Interviewer: The target is a GrlR family regulatory protein from Achromobacter: MLNGLWHLVFQVPGDHGGGAVVIDGGKALGGDAACTYIGKITEQDGEVSGELAIRYVNRAFPPLIPQLPNYTVVVIGRLDGKSLKLVGTLPGVPGAPEISITGTKHTDL

The starting antibody Fv is: VH: QVQLQQSGAELVKPGASVKLSCKASGYTFTDYNMNWVRQRPEQGLEWIGWILPYNDNTQYNEKFKGKATLTTDTSSSTAYMQLSRLTSEDSAVYFCARSPTRYNGAYWGQGTLVTVSA VL: DIVMTQSPATLSVTPGDRVSLSCRASQSIFSYLHWYQQKSHESPRLLIKYATTLESGIPSRFSGSGSGSDFTLSINSVEPEDVGVYYCQNVNKYPLTFGAGTKLELK

Predicted structure:
Amino acid sequence: MLNGLWHLVFQVPGDHGGGAVVIDGGKALGGDAACTYIGKITEQDGEVSGELAIRYVNRAFPPLIPQLPNYTVVVIGRLDGKSLKLVGTLPGVPGAPEISITGTKHTDL
Amino acid sequence: QVQLQQSGAELVKPGASVKLSCKASGYTFTDYNMNWVRQRPEQGLEWIGWILPYNDNTQYNEKFKGKATLTTDTSSSTAYMQLSRLTSEDSAVYFCARSPTRYNGAYWGQGTLVTVSA
Amino acid sequence: DIVMTQSPATLSVTPGDRVSLSCRASQSIFSYLHWYQQKSHESPRLLIKYATTLESGIPSRFSGSGSGSDFTLSINSVEPEDVGVYYCQNVNKYPLTFGAGTKLELK
Repeated sequence: MLNGLWHLVFQVPGDHGGGAVVIDGGKALGGDAACTYIGKITEQDGEVSGELAIRYVNRAFPPLIPQLPNYTVVVIGRLDGKSLKLVGTLPGVPGAPEISITGTKHTDL
Repeated sequence: QVQLQQSGAELVKPGASVKLSCKASGYTFTDYNMNWVRQRPEQGLEWIGWILPYNDNTQYNEKFKGKATLTTDTSSSTAYMQLSRLTSEDSAVYFCARSPTRYNGAYWGQGTLVTVSA
Repeated sequence: DIVMTQSPATLSVTPGDRVSLSCRASQSIFSYLHWYQQKSHESPRLLIKYATTLESGIPSRFSGSGSGSDFTLSINSVEPEDVGVYYCQNVNKYPLTFGAGTKLELK
């Protein structure tokens, strides 16, 4: 159910972006034009939690969170069928915006 | 060329409702937040809220909850704002505006004047 | 709510002057700040996005600096067409509040 290839839309109050992630057995690997995502995302009874290390790797494209080349996003939210609805926060980074994350499963594994 | 064309001026009585429109062209309507901003006479700008037509998500300034309702019609690429229970304090110019992103710029409609007069 | 404080309220200038307009946020907003220009009887126009990024089509005499809570819009050689009101906007946390504006006028 959580395993699969997911298309993600990220929103902060002042911007939005997109990316893709594969989730398999709680491991999450993905990226967008600017950054890679590596981490863990798990589900229990529709409740989703996890964390992703975000690395800014392609300087031709501006990252969603300017001025942070690397950071960790802690996510919580819910899985409903082929839909994810998450909130991401940046622990230890005062003043960082919350990230609204919506996901649509593109493909099962 | 991106354009946001707003509906014409409104003259209404206190207690009435009005629905303002903002027709978008020149870009993919569903990809960007549409903001609404109020400017009362001789005053600055007040953010009312935004709607993302892709999924109809909204965010409202708490000050305007119950006053403003944001909707879209994706088939006509049109955003709407309904203002309810109007008072003289609601007399203003109302702008729609497409938010900038890291990659793309911002665009503003020409504004719609709403006058609430007894 | 995050309060955006702009100063000065009015700035009287001569063409060719270098000017700086201040915007202070009541708490850190990172670089999530936009600057707008509004000329008389016109809609606002985005000048600077994300504190420092010049919007396409905006003259290079405009620049933005700062992060966190203190931000500056600079015009390195004012032209008569720059008359208007300049607003900063917090785009870090809801509500997305604007400053009260700085009116730039010719002496």

Every structure and binding outcome here is a computer prediction, not a measurement.

Numbering each chain sequentially, what does heavy-chain R102L do in the first round?

Designer: This CDR-H3 arginine makes a salt bridge with target D15, hydrogen-bonds to the backbone of H16 and P62, and lies against P62 through L64. The predicted effect is strongly negative, and the complex can no longer be modelled reliably. Leucine has neither the charge nor the side-chain hydrogen-bond donors, which probably explains the loss. The starting design remains the parent.

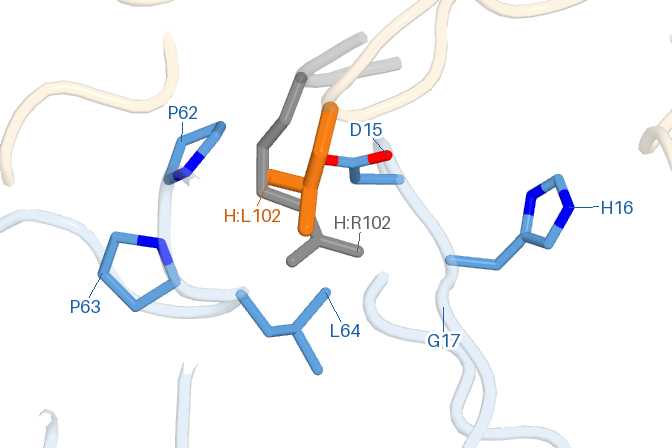
Heavy-chain R102L near target D15, H16 and P62, with the old side chain gray, the new one orange and target residues blue. Dashes in these pictures mark polar contacts in a single prediction; the text counts only contacts that most of the models share.

Interviewer: What about heavy-chain Y103R with light-chain S31T and N92A?

Designer: Heavy-chain Y103 rests on target P62, while light-chain S31 hydrogen-bonds to target Q67, and N92 to the backbone of target G95. The trio comes out ahead in the prediction and becomes the parent. R103 keeps the P62 contact, but T31 and A92 only graze the target. Heavy-chain R102 and light-chain S28 gain hydrogen bonds to the target backbone at P63 and P94, respectively, while light-chain Y50 loses its bond to G14. No single substitution can take the credit.

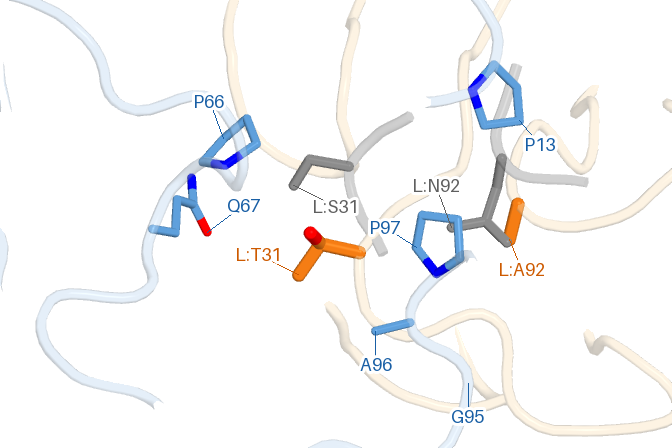
Light-chain N92A and S31T near target P13, Q67, G95 and P97.

Interviewer: And heavy-chain R103L with light-chain T52F?

Designer: R103 sits against target P62, and T52, in CDR-L2, hydrogen-bonds to target Q67. This variant is predicted to bind worse. Both new side chains touch the same partners, but phenylalanine cannot make that hydrogen bond, though light-chain T31 picks one up with Q67. Losing the hydroxyl, the positive charge or both could be responsible.

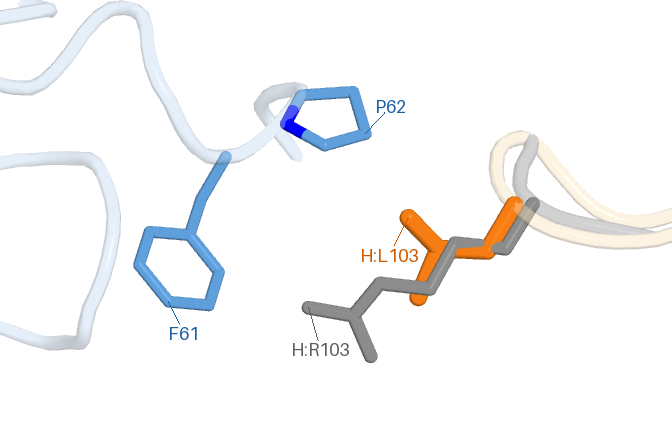
Heavy-chain R103L beside target F61 and P62.

Interviewer: How do light-chain S28G and A92P fare?

Designer: S28 hydrogen-bonds to the backbone of target P94, and A92 brushes target P13, G95 and P97. The pair comes out behind in the prediction. Proline meets target P97, but the P94 bond disappears and light-chain F30 loses target G95. Glycine loosens a backbone and proline restricts it, so altered loop shapes may also contribute.

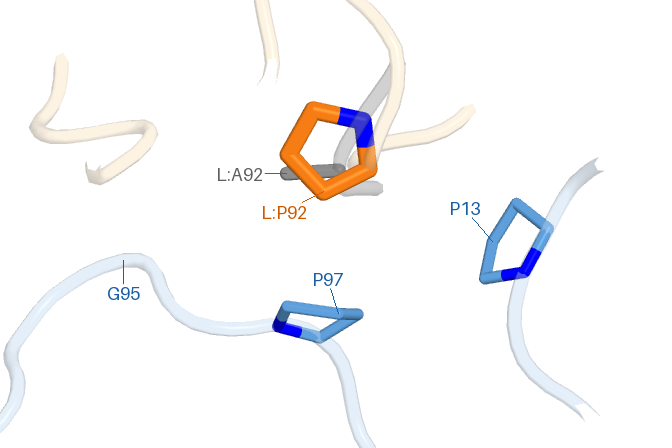
Light-chain A92P near target P13, G95 and P97.

Interviewer: What happens with heavy-chain R102E?

Designer: The parent's arginine links target D15 to the backbone of H16, P62 and P63. Reversing its charge is predicted to be harmful. Glutamate touches only target P66, and new contacts elsewhere, including heavy-chain L52 with target H16, do not compensate. The acidic D15 probably repels another carboxylate.

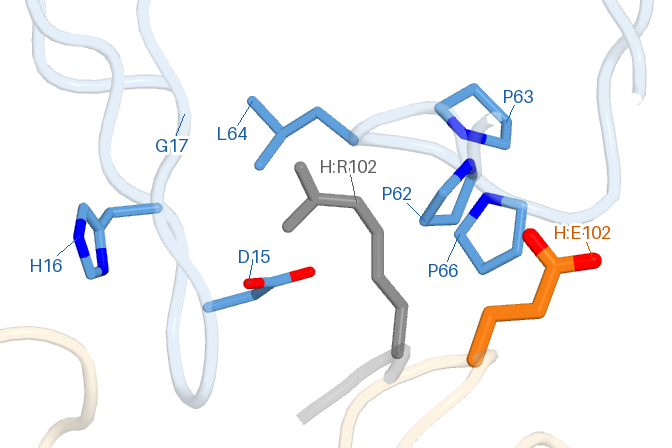
Heavy-chain R102E with target D15, H16, P62 and P66.

Interviewer: And heavy-chain R102Y together with light-chain F30G?

Designer: R102 holds that same network, while F30, in CDR-L1, nestles against target L68, V93 and G95. Predicted binding is far worse, with no trustworthy bound arrangement. Tyrosine cannot form the salt bridge and glycine has no side chain to cover the hydrophobic patch, so either could hurt.

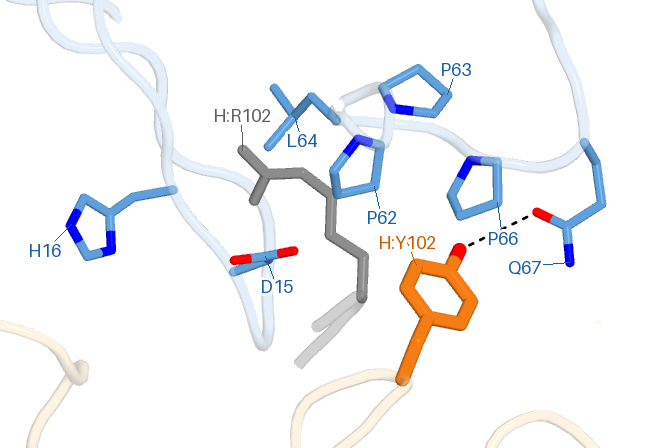
Heavy-chain R102Y with target D15, P62, P66 and Q67.

Interviewer: What does light-chain A92W do alone?

Designer: This CDR-L3 alanine is only just within reach of target P13, G95 and P97. The predicted effect is negative. Tryptophan lies against target A96 and P97, and the antibody shifts. Heavy-chain W50, L52 and Y54 gain contacts around target V9 and Q11, but heavy-chain R102 loses its salt bridge. The bulky ring seems to lever the antibody away from a more valuable interaction.

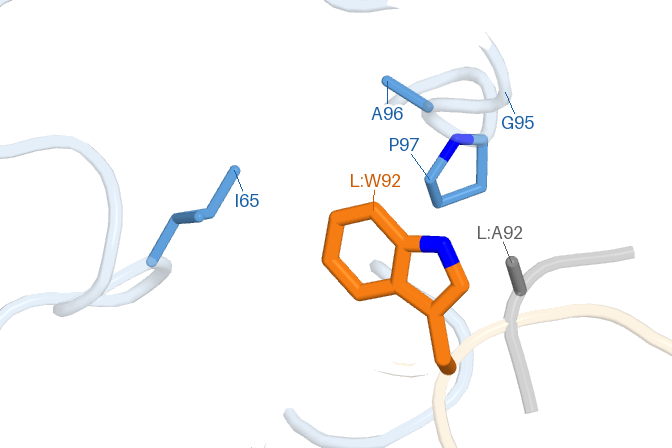
Light-chain A92W near target I65, A96 and P97.

Interviewer: What about light-chain Y32K?

Designer: Y32, in CDR-L1, leans on target I65 and P97. Lysine comes out far behind in the prediction, leaving the antibody's placement uncertain. A plausible cause is the cost of burying a charge between nonpolar residues.

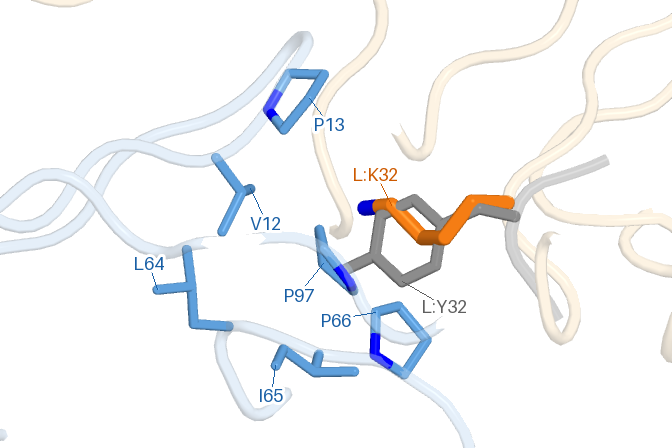
Light-chain Y32K among target I65, P66 and P97.

Interviewer: The next round combines heavy-chain T101M and R102K with light-chain F30L. What is the result?

Designer: T101 and R102 both engage target D15, and F30 covers target L68, V93 and G95. The set is predicted to be very harmful, and no dependable complex emerges. Lysine keeps the charge but lacks arginine's broad array of hydrogen-bond donors. That may matter, though the other substitutions cloud the interpretation.

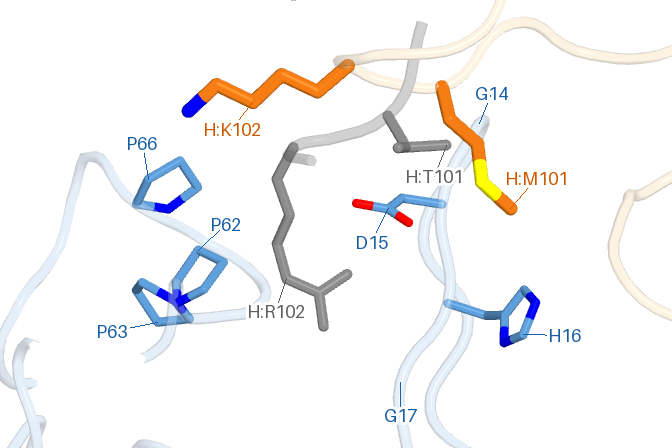
Heavy-chain R102K and T101M near target D15, H16 and P62.

Interviewer: And heavy-chain R103P?

Designer: R103 contacts target P62. With proline, the antibody is predicted to bind much worse, and its contacts cannot be assigned with confidence. Proline's rigid backbone may distort CDR-H3 and misplace the neighbouring R102.

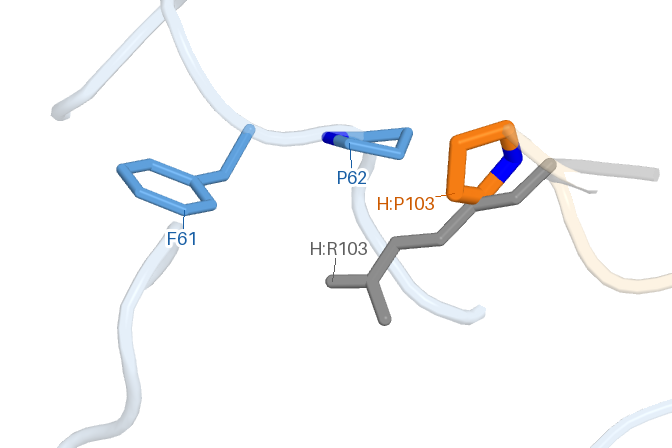
Heavy-chain R103P beside target F61 and P62.

Interviewer: How does light-chain Y32M fare?

Designer: The parent's tyrosine touches target I65 and P97. The predicted effect is strongly positive, making this the new parent. Methionine keeps P97, and light-chain F30 now reaches I65, although heavy-chain R102 no longer rests against target P63. A flexible, uncharged side chain may suit this nonpolar spot, leaving more room than tyrosine without lysine's burial penalty.

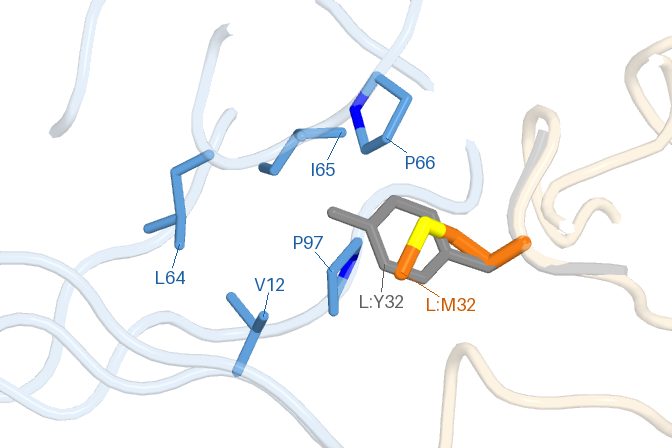
Light-chain Y32M among target I65, P66 and P97.

Interviewer: What follows from light-chain M32L and A92G?

Designer: M32 lies on target P97, while A92 skims target P13, G95 and P97. This pair is predicted to be harmful. Leucine still meets P97 and glycine remains marginal, so the contacts do not explain the decline.

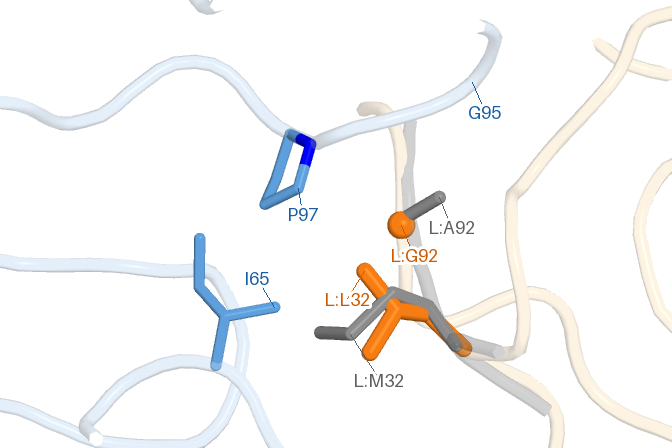
Light-chain M32L and A92G near target I65, G95 and P97.

Interviewer: And heavy-chain S99G with light-chain A92L and K93Q?

Designer: S99 grazes target G14, and A92 makes the same faint contacts as before. K93 touches target G95 and hydrogen-bonds to the backbone of A96. The variant falls far behind in the prediction, without a reliable binding position. A looser CDR-H3, crowding by leucine or loss of the lysine's interactions could each contribute.

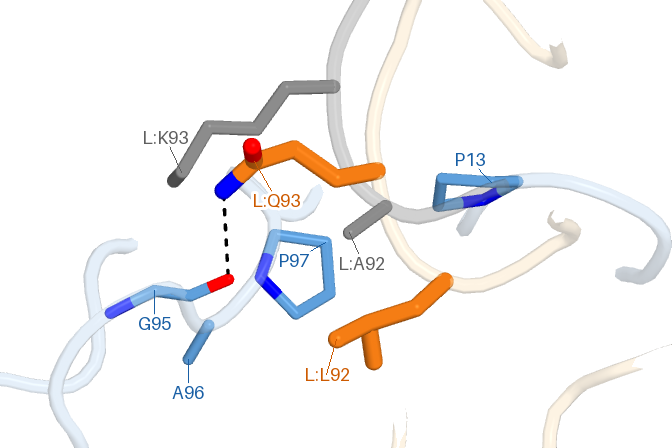
Light-chain A92L and K93Q near target P13, G95, A96 and P97.

Interviewer: What about heavy-chain N33D with light-chain V91Y?

Designer: Both old residues make little contact: N33, in CDR-H1, with target Q11 and G14, and V91, in CDR-L3, with target P13. Together the substitutions are predicted to be helpful, and both pass into the parent. D33 hydrogen-bonds to the G14 backbone, and Y91 covers P13 and G14. Glycine leaves its backbone accessible and proline often pairs well with aromatic rings, so the pair probably encloses this target loop more snugly. Their separate contributions are unknown.

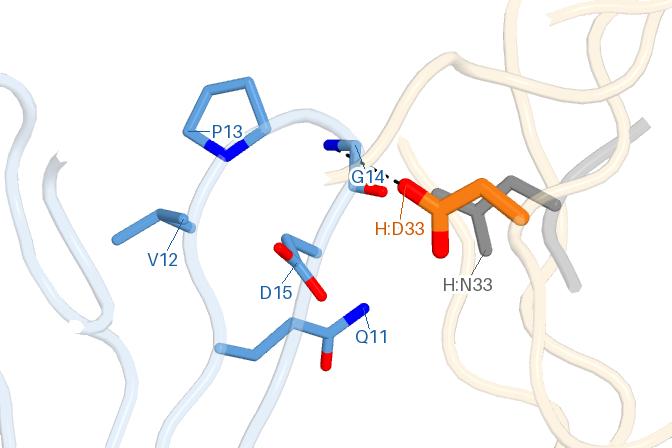
Heavy-chain N33D near target Q11, P13 and G14.

Interviewer: How about heavy-chain T101I and R102H with light-chain T52N?

Designer: T101 touches target D15, R102 bonds to target D15, H16 and P62, and T52 hydrogen-bonds to target Q67. This combination is predicted to bind far worse, so the parent stays. I101 and N52 preserve their predecessors' contacts, but H102 touches only target P66, and light-chain F30 loses target I65. The missing arginine network is the likeliest cause, although this round does not isolate it.

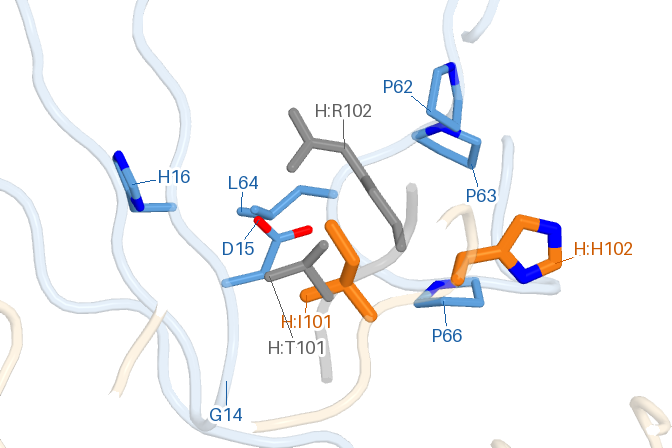
Heavy-chain R102H and T101I near target D15, H16, P62 and P66.

Interviewer: Which design is best overall?

Designer: The one carrying heavy-chain N33D and Y103R with light-chain S31T, Y32M, V91Y and N92A. It is predicted to bind far better than the start, and its sequence is: VH: QVQLQQSGAELVKPGASVKLSCKASGYTFTDYDMNWVRQRPEQGLEWIGWILPYNDNTQYNEKFKGKATLTTDTSSSTAYMQLSRLTSEDSAVYFCARSPTRRNGAYWGQGTLVTVSA VL: DIVMTQSPATLSVTPGDRVSLSCRASQSIFTMLHWYQQKSHESPRLLIKYATTLESGIPSRFSGSGSGSDFTLSINSVEPEDVGVYYCQNYAKYPLTFGAGTKLELK

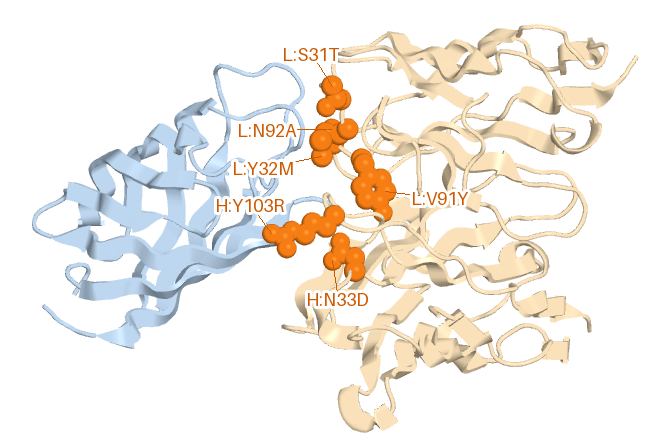
The final complex, with the target pale blue, the antibody pale orange and side chains that differ from the start as orange spheres.

Interviewer: So what does this target want from a binder?

Designer: The predictions favor arginine at heavy-chain 102, pairing with target D15 and bonding to the backbone of H16 and P62. Every variant replacing it falls behind, including leucine and glutamate on their own.

They also favor nonpolar cover for target I65, L68, V93 and P97, supplied by light-chain F30 and M32. That methionine is the clearest individual gain. Around target P13 and G14, they prefer a hydrogen-bond acceptor at heavy-chain 33 combined with an aromatic ring at light-chain 91.

Light-chain 92 appears best suited to a small residue, with alanine the one retained. Heavy-chain R103 against target F61 and P62, and hydrogen bonds from light-chain S28, T52 and K93, look worth keeping, though that evidence comes mostly from combined substitutions.

The predictions argue against lysine at light-chain 32, bulk at light-chain 92, proline at heavy-chain 103, and extra contacts gained at the expense of the salt bridge to target D15.